# Antibody Fv substitutions against a nuclease

Target nuclease: MTEAKYQSELIKKLRLLFPDCVILKNDPGYLQGVPDLVIFNGDRYAFLEVKASETSPTRPNQVYYVELFNKMSFADFIHPSNEEEVLSALRRALCGI

Starting Fv (chains H: and L:, each numbered sequentially; unprefixed residues are the target's): VH: EVQLVESGGGLVQPGGSLRLSCAASGFTLSSYDMHWVRQAPGKGLEWVASILTSRGVISYADSVKGRFTISADTSKNTAYLQMNSLRAEDTAVYYCARTDFLVIAYWGQGTLVTVSS VL: DIQMTQSPSSLSASVGDRVTITCRASQSVGYFVAWYQQKPGKAPKLLIYSAIVRQSGVPSRFSGSRSGTDFTLTISSLQPEDFATYYCQQGLSDPLTFGQGTKVEIK

Folding the sequences together gives this model.
């Protein structure tokens, strides 16, 4: 499965879990390495960097931004093999629990 | 195929201890929220505890805090519920359960714990 | 803690009837409500998650809906195998909580 296809399917899943959320795809051309997705649920937010697999390479600037945004709220890399774990943490962040 | 098999239930006197096991197969236990849910005979469902081992997140129902401890051994793909200071009201079938898509979706068949003199 | 108040506690219905079971959350839970079916001596079975989404393999006669903190499970045409106890459950925050249950009996 390609990263783009996985991202598209993930966005559909996020809308089922958080029907009132707003999901933005970040522009890679402006701030390189920023996570692919930002999710808003009311006054809460989180970031996801989407990867096709656990073994997909991460770039140093992607690691930097994931770490930076994780200090502000929740941010992580997400791929098919850690999806449930990451979604569990995402729910806690987006719902204040 | 996802499977959950509880064991360790039995008859125990009030004030006693018992350890329940939940052997998981078909998935990696540490990647999912695992739950214990109990049901007293003829009564409804009551959530007891949860653990997400990969993130170190643990929570308990107020009725069991300080008496029960949820844990997991990832090398054995097994979750545990250590139950201390047992009371008659802890008598129930105890289910181990796993989430799918952030909802409890897979249940074991349960193990009966009877707390009686 | 979030309480789930389920009603009715029991009902009697005939095959073919439309059955409605309701749950009210004591505070906002978003869409994090699930519905379970339980038959005697068996573990609960997931029917509906995210308040409105039918689990794979669940017949289309089962549906869920949400209006604010009010949640409804509907069986559009009751079948003989649907006589069971049904539970709602909020899955938003710990402690996770279940409704008291609704026993659906044959009339």
């Amino acid at each position: 499965m390609t990263e783009a296809k996985y991202q598209s399917e993930l966005i559909k899943k996020l809308r089922l879990l958080f029907p009132d959320c707003v999901i933005l795809k970040n522009d890679p051309g402006y701030l390189q390495g920023v996570p692919d997705l930002v999710i808003f649920n009311g006054d809460r937010y989180a970031f996801l960097e989407v990867k096709a697999s656990e073994t997909s390479p991460t770039r140093p600037n992607q690691v930097y931004y994931v770490e930076l945004f994780n200090k502000m709220s929740f941010a992580d890399f997400i791929h098919p093999s850690n999806e449930e774990e990451v979604l569990s943490a995402l729910r806690r962040a987006l719902c204040g629990i | 195929e996802v499977q959950l098999v509880e064991s360790g239930g039995g008859l125990v006197q009030p004030g006693g201890s018992l350890r329940l096991s939940c052997a998981a197969s078909g998935f990696t236990l540490s990647s999912y929220d695992m739950h214990w849910v109990r049901q007293a005979p003829g009564k409804g469902l009551e959530w007891v505890a949860s653990i997400l081992t990969s993130r170190g997140v643990i929570s308990y129902a107020d009725s069991v805090k300080g008496r029960f401890t949820i844990s997991a051994d990832t090398s054995k793909n097994t979750a545990y519920l250590q139950m201390n200071s047992l009371r008659a009201e802890d008598t129930a079938v105890y289910y181990c359960a796993r989430t799918d898509f952030l909802v409890i979706a897979y249940w074991g068949q349960g193990t009966l714990v009877t707390v009686s003199s | 803690d979030i309480q789930m108040t389920q009603s009715p506690s029991s009902l009697s219905a005939s095959v073919g009837d439309r059955v409605t079971i309701t749950c009210r959350a004591s505070q906002s839970v978003g869409y994090f409500v699930a519905w379970y079916q339980q038959k005697p001596g068996k573990a609960p079975k997931l029917l509906i998650y995210s308040a409105i989404v039918r689990q794979s393999g669940v017949p289309s006669r089962f549906s869920g809906s949400r209006s604010g903190t009010d949640f409804t499970l509907t069986i559009s045409s009751l079948q003989p195998e649907d006589f069971a106890t049904y539970y709602c459950q909020q899955g938003l925050s710990d402690p996770l909580t279940f409704g008291q249950g609704t026993k659906v009996e044959i009339k």

All structures and binding outcomes here are computed predictions, and none was checked by experiment.

## 1. H:Tyr32Asp + H:Asp33Glu + H:Leu102Phe + L:Ser93Thr

In CDR-H1, H:Tyr32 rested against Glu84 and H:Asp33 hydrogen-bonded to Ser88. H:Leu102 in CDR-H3 sat among Leu17, Leu87, Ser88 and Arg91, its backbone bonded to Glu84, while L:Ser93 in CDR-L3 touched Ile97.

The change seemed to hurt predicted binding badly. No reliable complex emerged. Phenylalanine may have crowded the leucine's site, but no substitution was isolated.

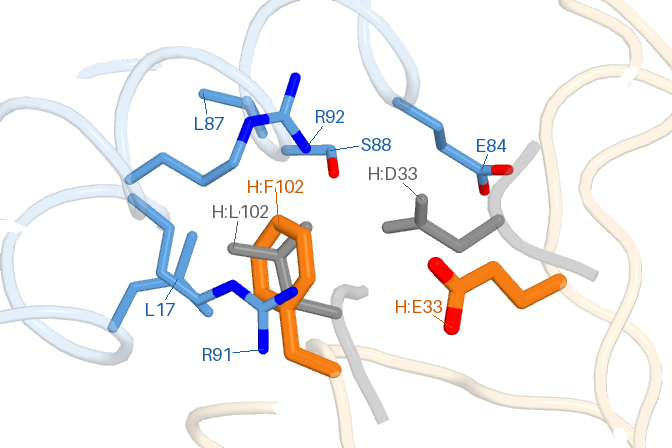
H:Leu102Phe and H:Asp33Glu near Leu17, Leu87 and Ser88, with old side chains gray, new ones orange and target residues blue. Throughout, dashed lines are the polar contacts of just the one model drawn; a bond that most other predictions lack is treated as absent in the text.

## 2. L:Ser93Val

L:Ser93 lay against the target's last residue, Ile97.

This mutant was predicted to bind about as before, so the starting design remained the incumbent. Valine touched Gly96 instead. L:Asp94 gained a salt bridge to Arg91, while L:Ser50 lost its bond to Leu16's backbone, perhaps an even trade.

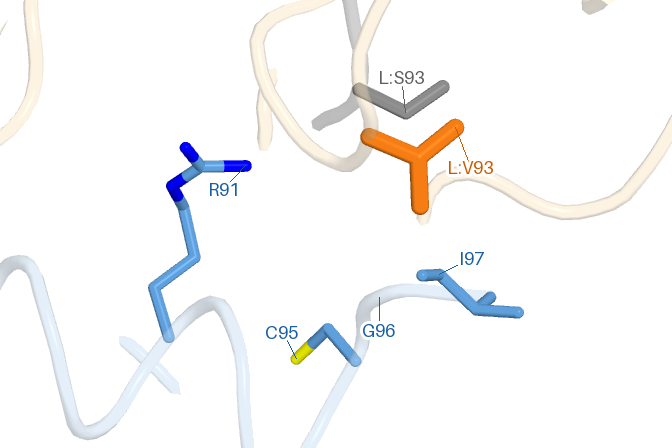
L:Ser93Val with Gly96 and Ile97.

## 3. H:Tyr32Trp + L:Phe32Tyr + L:Ser50Asp

H:Tyr32 contacted Glu84, and L:Phe32 in CDR-L1 nestled against Phe18, Arg91 and Cys95. L:Ser50 in CDR-L2 hydrogen-bonded to Leu16's backbone.

Modelled binding worsened sharply, with no trustworthy placement of the Fv. Adding a hydroxyl and a charge beside largely nonpolar surface may have been costly, as may the tryptophan's bulk.

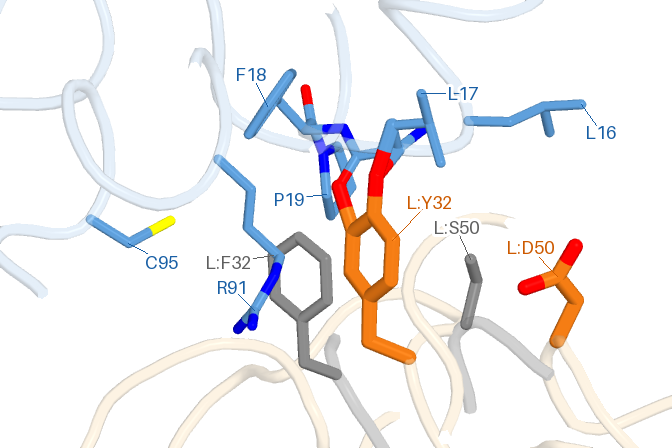
L:Phe32Tyr and L:Ser50Asp with Leu16, Phe18 and Cys95.

## 4. H:Arg55Gln + H:Leu102Arg + L:Gly91Ala

H:Arg55 in CDR-H2 formed salt bridges to Asp76 and Glu85. H:Leu102 lay between Leu17 and Leu87, and L:Gly91 in CDR-L3 bonded through its backbone to Arg91.

The predicted effect was severely detrimental, leaving the binding mode unresolved. Glutamine cannot form salt bridges, and the new arginine would bring positive charge among leucines and beside Arg91. Either could have been responsible.

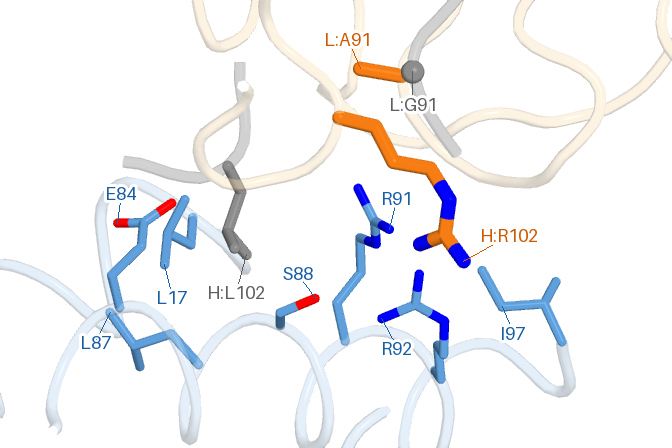
H:Leu102Arg and L:Gly91Ala, laid onto the earlier pose, near Leu17, Leu87 and Arg91.

## 5. H:Asp33Asn + L:Val53Phe + L:Ser93Arg

H:Asp33 bonded to Ser88, L:Val53 in CDR-L2 leaned on Leu16, and L:Ser93 met Ile97.

Predicted binding moved in neither direction, and the incumbent stayed. Asparagine bonded to Glu84 instead, phenylalanine spanned Leu16 and Pro19, and arginine kept the Ile97 contact. The two light-chain sites apparently had room for larger side chains.

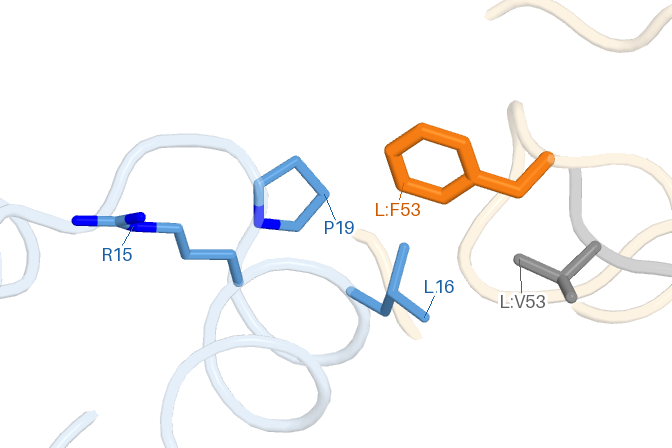
L:Val53Phe with Leu16 and Pro19.

## 6. L:Tyr31Glu + L:Leu92Pro + L:Ser93Gly

L:Tyr31 in CDR-L1 lay on Pro19, while L:Leu92 and L:Ser93 in CDR-L3 touched Cys95 and Ile97.

These changes seemed very harmful in the prediction, which found no dependable complex. Proline followed by glycine may have reshaped the loop, and glutamate near Asp20 could have been repelled.

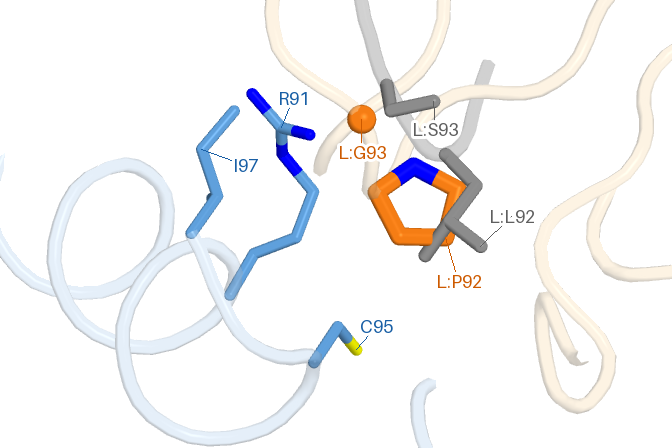
L:Leu92Pro and L:Ser93Gly with Cys95 and Ile97.

## 7. H:Tyr32Asp

The ring of H:Tyr32 rested on Glu84.

The mutant was expected to bind about as readily as the incumbent, which was kept. Aspartate made no lasting contact and the Fv shifted. CDR-H2 gained contacts with Phe74, Ser88 and Ala89, while CDR-H3 lost some with Lys13, Leu17 and Glu84. The tyrosine looked dispensable, so its replacement alone probably did not explain mutant 1.

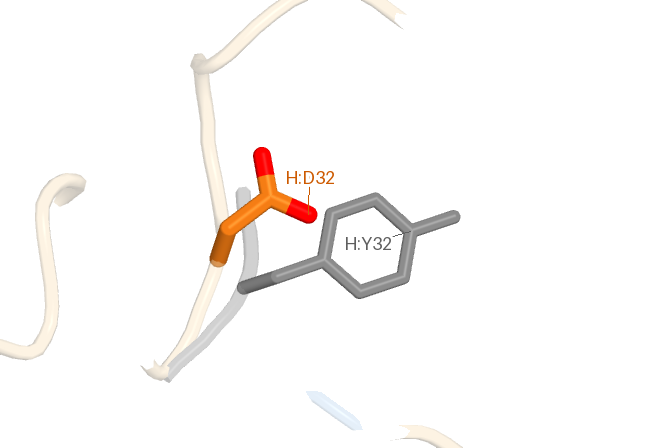
H:Tyr32Asp, with the old binder laid onto the new pose and no target residue close enough to draw.

## 8. H:Asp100Glu

H:Asp100 in CDR-H3 held its negative charge close to that of Glu84.

Predicted binding improved, and this became the incumbent. Glutamate only grazed Glu84, and H:Leu102 gained a backbone bond to Arg91, although H:Phe101 left Leu17 and Leu87. The longer side chain probably let the carboxylate swing away, easing repulsion without changing the charge.

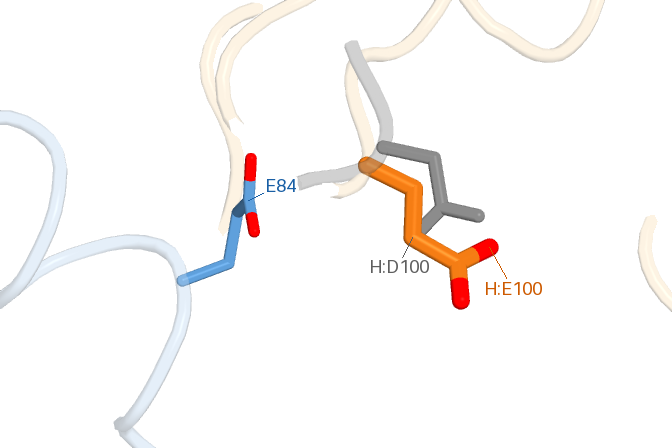
H:Asp100Glu beside Glu84.

## 9. H:Ser54Trp + L:Phe32Tyr + L:Leu92Met

H:Ser54 in CDR-H2 hydrogen-bonded to Glu85, L:Phe32 contacted Phe18 and Arg91, and L:Leu92 touched Cys95.

The computed effect was strongly detrimental, and no convincing complex formed. Tryptophan may not have fitted the serine's place. L:Phe32Tyr also appeared in mutant 3, making it a suspect, though it was never tested alone.

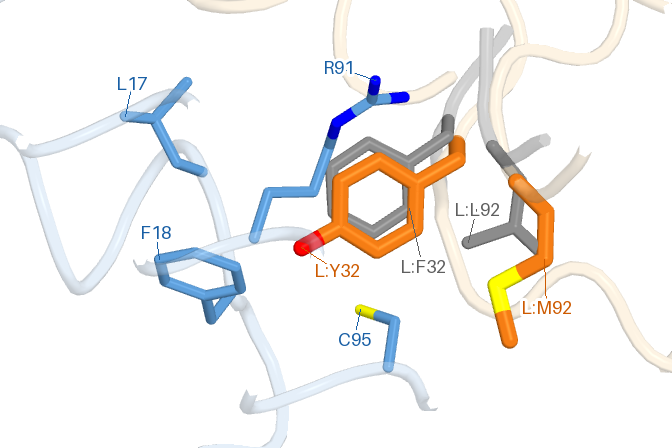
L:Phe32Tyr and L:Leu92Met with Phe18, Arg91 and Cys95.

## 10. H:Ser31Gly + H:Leu52Tyr + L:Phe32Gly + L:Tyr49Ala

H:Ser31 in CDR-H1 shared a backbone hydrogen bond with Glu85, which H:Leu52 in CDR-H2 also touched. L:Phe32 met Phe18 and Arg91, and framework residue L:Tyr49 lay on Leu17.

The predicted direction was steeply downward. The new tyrosine bonded to Arg91 and touched Arg92, but H:Gly31 only brushed Glu85, which also lost H:Ser54 and H:Arg55. Both shortened light-chain residues lost contact. Stripping aromatic cover while loosening the hold on Glu85 likely outweighed the gains.

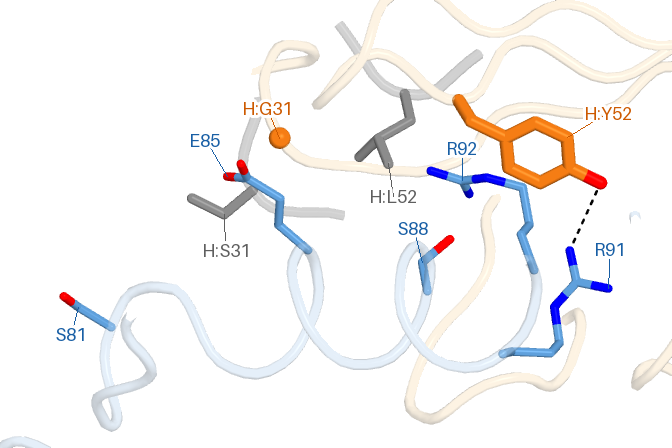
H:Leu52Tyr and H:Ser31Gly with Glu85, Arg91 and Arg92.

## 11. H:Thr99Glu

H:Thr99 in CDR-H3 hydrogen-bonded to Glu84.

The change seemed to do little for predicted binding and was not carried forward. Glutamate formed a salt bridge with Arg91, but H:Leu102 lost its backbone bond to Glu84, and H:Glu100 moved close to that acid. Gains and losses plausibly cancelled.

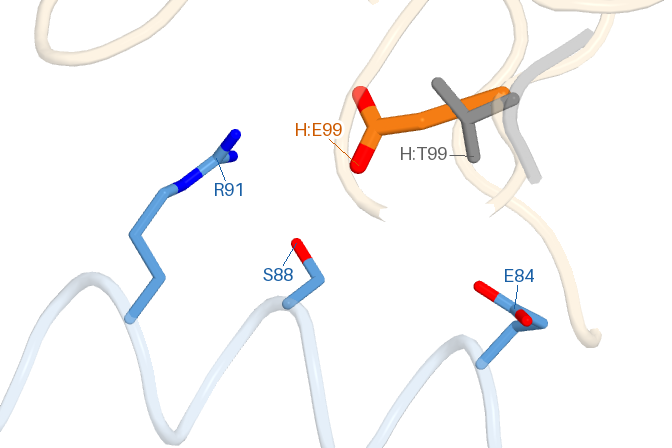
H:Thr99Glu with Glu84 and Arg91.

## 12. H:Tyr32Asn + H:Arg55Tyr + H:Phe101Asn + H:Leu102Lys

H:Tyr32 touched Glu84, and H:Arg55 paired with Asp76 and Glu85. In CDR-H3, H:Phe101 lay against Lys13 and H:Leu102 against Leu17 and Leu87, both with backbone bonds to Glu84.

This mutant was predicted to bind far less readily and could not be placed with confidence. As in mutant 4, losing the salt bridges and putting charge into a hydrophobic site were likely but inseparable causes.

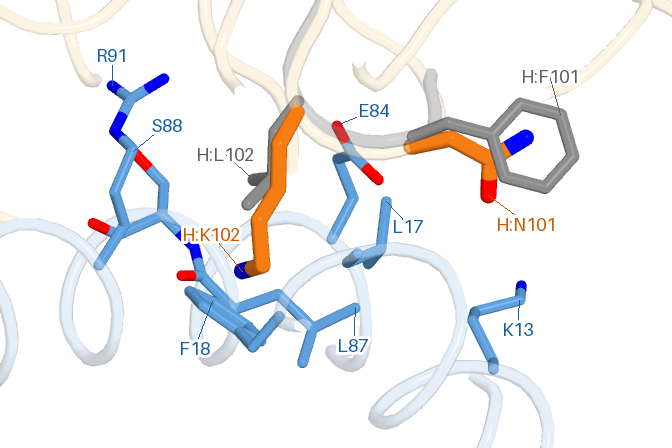
H:Leu102Lys and H:Phe101Asn, laid onto the earlier pose, near Lys13, Leu17 and Leu87.

## 13. L:Tyr31Met + L:Gly91Asn + L:Ser93Asn

L:Tyr31 covered Pro19, L:Gly91's backbone bonded to Arg91, and L:Ser93 only skimmed Ile97.

Modelled binding improved, making this the incumbent. L:Met31 and L:Asn91 kept their predecessors' contacts, and L:Asn93 settled against Ile97. H:Phe101 regained Leu16, Leu17 and Leu87, though H:Ser31 and L:Ser50 lost hydrogen bonds. Better hydrophobic packing may have helped, but no single substitution could be credited.

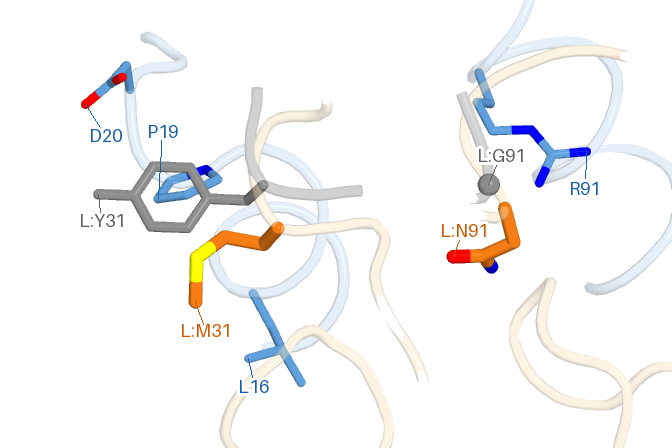
L:Tyr31Met and L:Gly91Asn with Pro19 and Arg91.

## 14. L:Phe32Ile

L:Phe32 now spanned Leu17, Phe18 and Arg91.

The predicted effect was detrimental, so the incumbent stood. Isoleucine kept Leu17 and Phe18 but lost Arg91. H:Asp33 gained a salt bridge to Arg92, while H:Thr99 and H:Leu102 lost their bonds to Glu84. Hydrophobicity alone was apparently insufficient, and the flat ring probably suited Arg91 better.

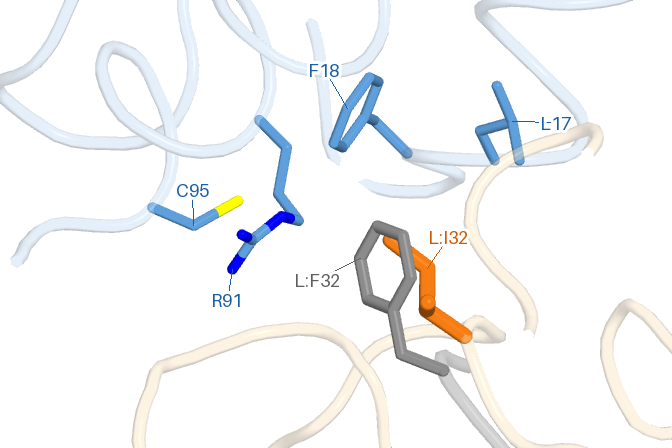
L:Phe32Ile with Leu17, Phe18 and Arg91.

## 15. H:Ser31Lys + L:Met31Ala + L:Asn91Ser + L:Leu96Phe

H:Ser31 lightly touched Glu84 and Glu85, L:Met31 lay on Pro19, and L:Asn91's backbone bonded to Arg91. L:Leu96 in CDR-L3 had no consistent contact.

The predicted direction was upward, and the mutant replaced the incumbent. Lysine formed a salt bridge with Glu54, alanine and serine preserved the old contacts, and phenylalanine just reached Arg91. H:Leu102 gained Phe18 and L:Phe32 gained Cys95, while H:Phe101 left the leucines again. The salt bridge was a plausible contributor, though not isolated.

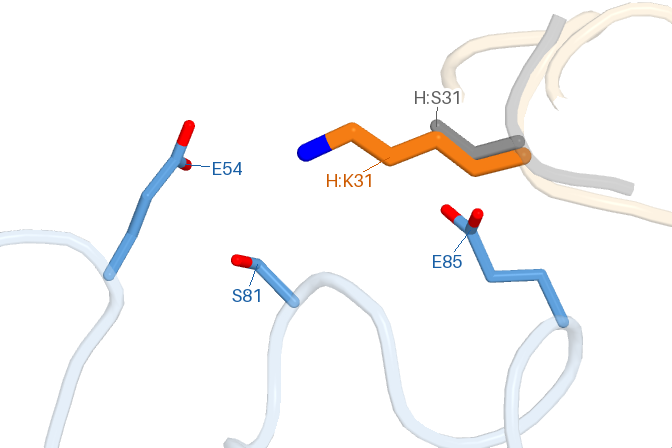
H:Ser31Lys with Glu54 and Glu85.

## What the predictions favor

Mutant 15 was the best design, with predicted binding far better than at the start. It carried H:Ser31Lys + H:Asp100Glu + L:Tyr31Ala + L:Gly91Ser + L:Ser93Asn + L:Leu96Phe.

Final Fv: VH: EVQLVESGGGLVQPGGSLRLSCAASGFTLSKYDMHWVRQAPGKGLEWVASILTSRGVISYADSVKGRFTISADTSKNTAYLQMNSLRAEDTAVYYCARTEFLVIAYWGQGTLVTVSS VL: DIQMTQSPSSLSASVGDRVTITCRASQSVGAFVAWYQQKPGKAPKLLIYSAIVRQSGVPSRFSGSRSGTDFTLTISSLQPEDFATYYCQQSLNDPFTFGQGTKVEIK

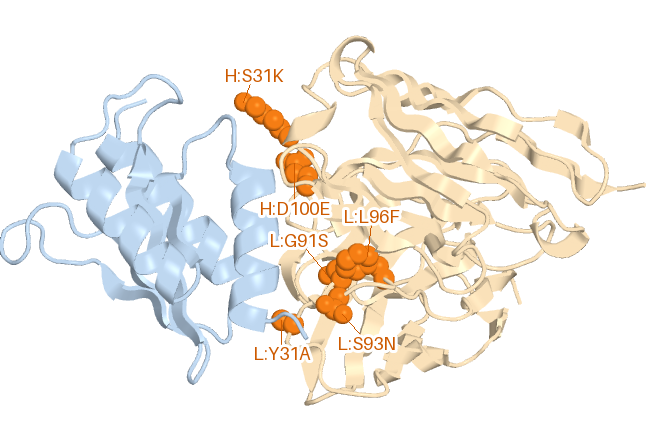
The final complex, with the target pale blue, the binder pale orange and side chains that differ from the start as orange spheres.

The predictions favored hydrophobic side chains over the patch formed by Leu17, Phe18, Leu87 and Cys95, chiefly H:Leu102 and L:Phe32. Every mutant replacing either fared worse, though only L:Phe32Ile was tested alone.

The acidic side suited positive charges and hydrogen-bond donors: H:Arg55 at Asp76 and Glu85, H:Lys31 at Glu54, H:Ser54 at Glu85, and H:Thr99 and the CDR-H3 backbone at Glu84. Arg91 took backbone bonds from H:Leu102 and L:Ser91.

Positions H:32, L:31, L:91 and L:93 tolerated several side chains. The models argued against holding a carboxylate close to Glu84 or removing the ring at L:32 and, less certainly, against adding charge or bulk at H:102 or giving up H:Arg55.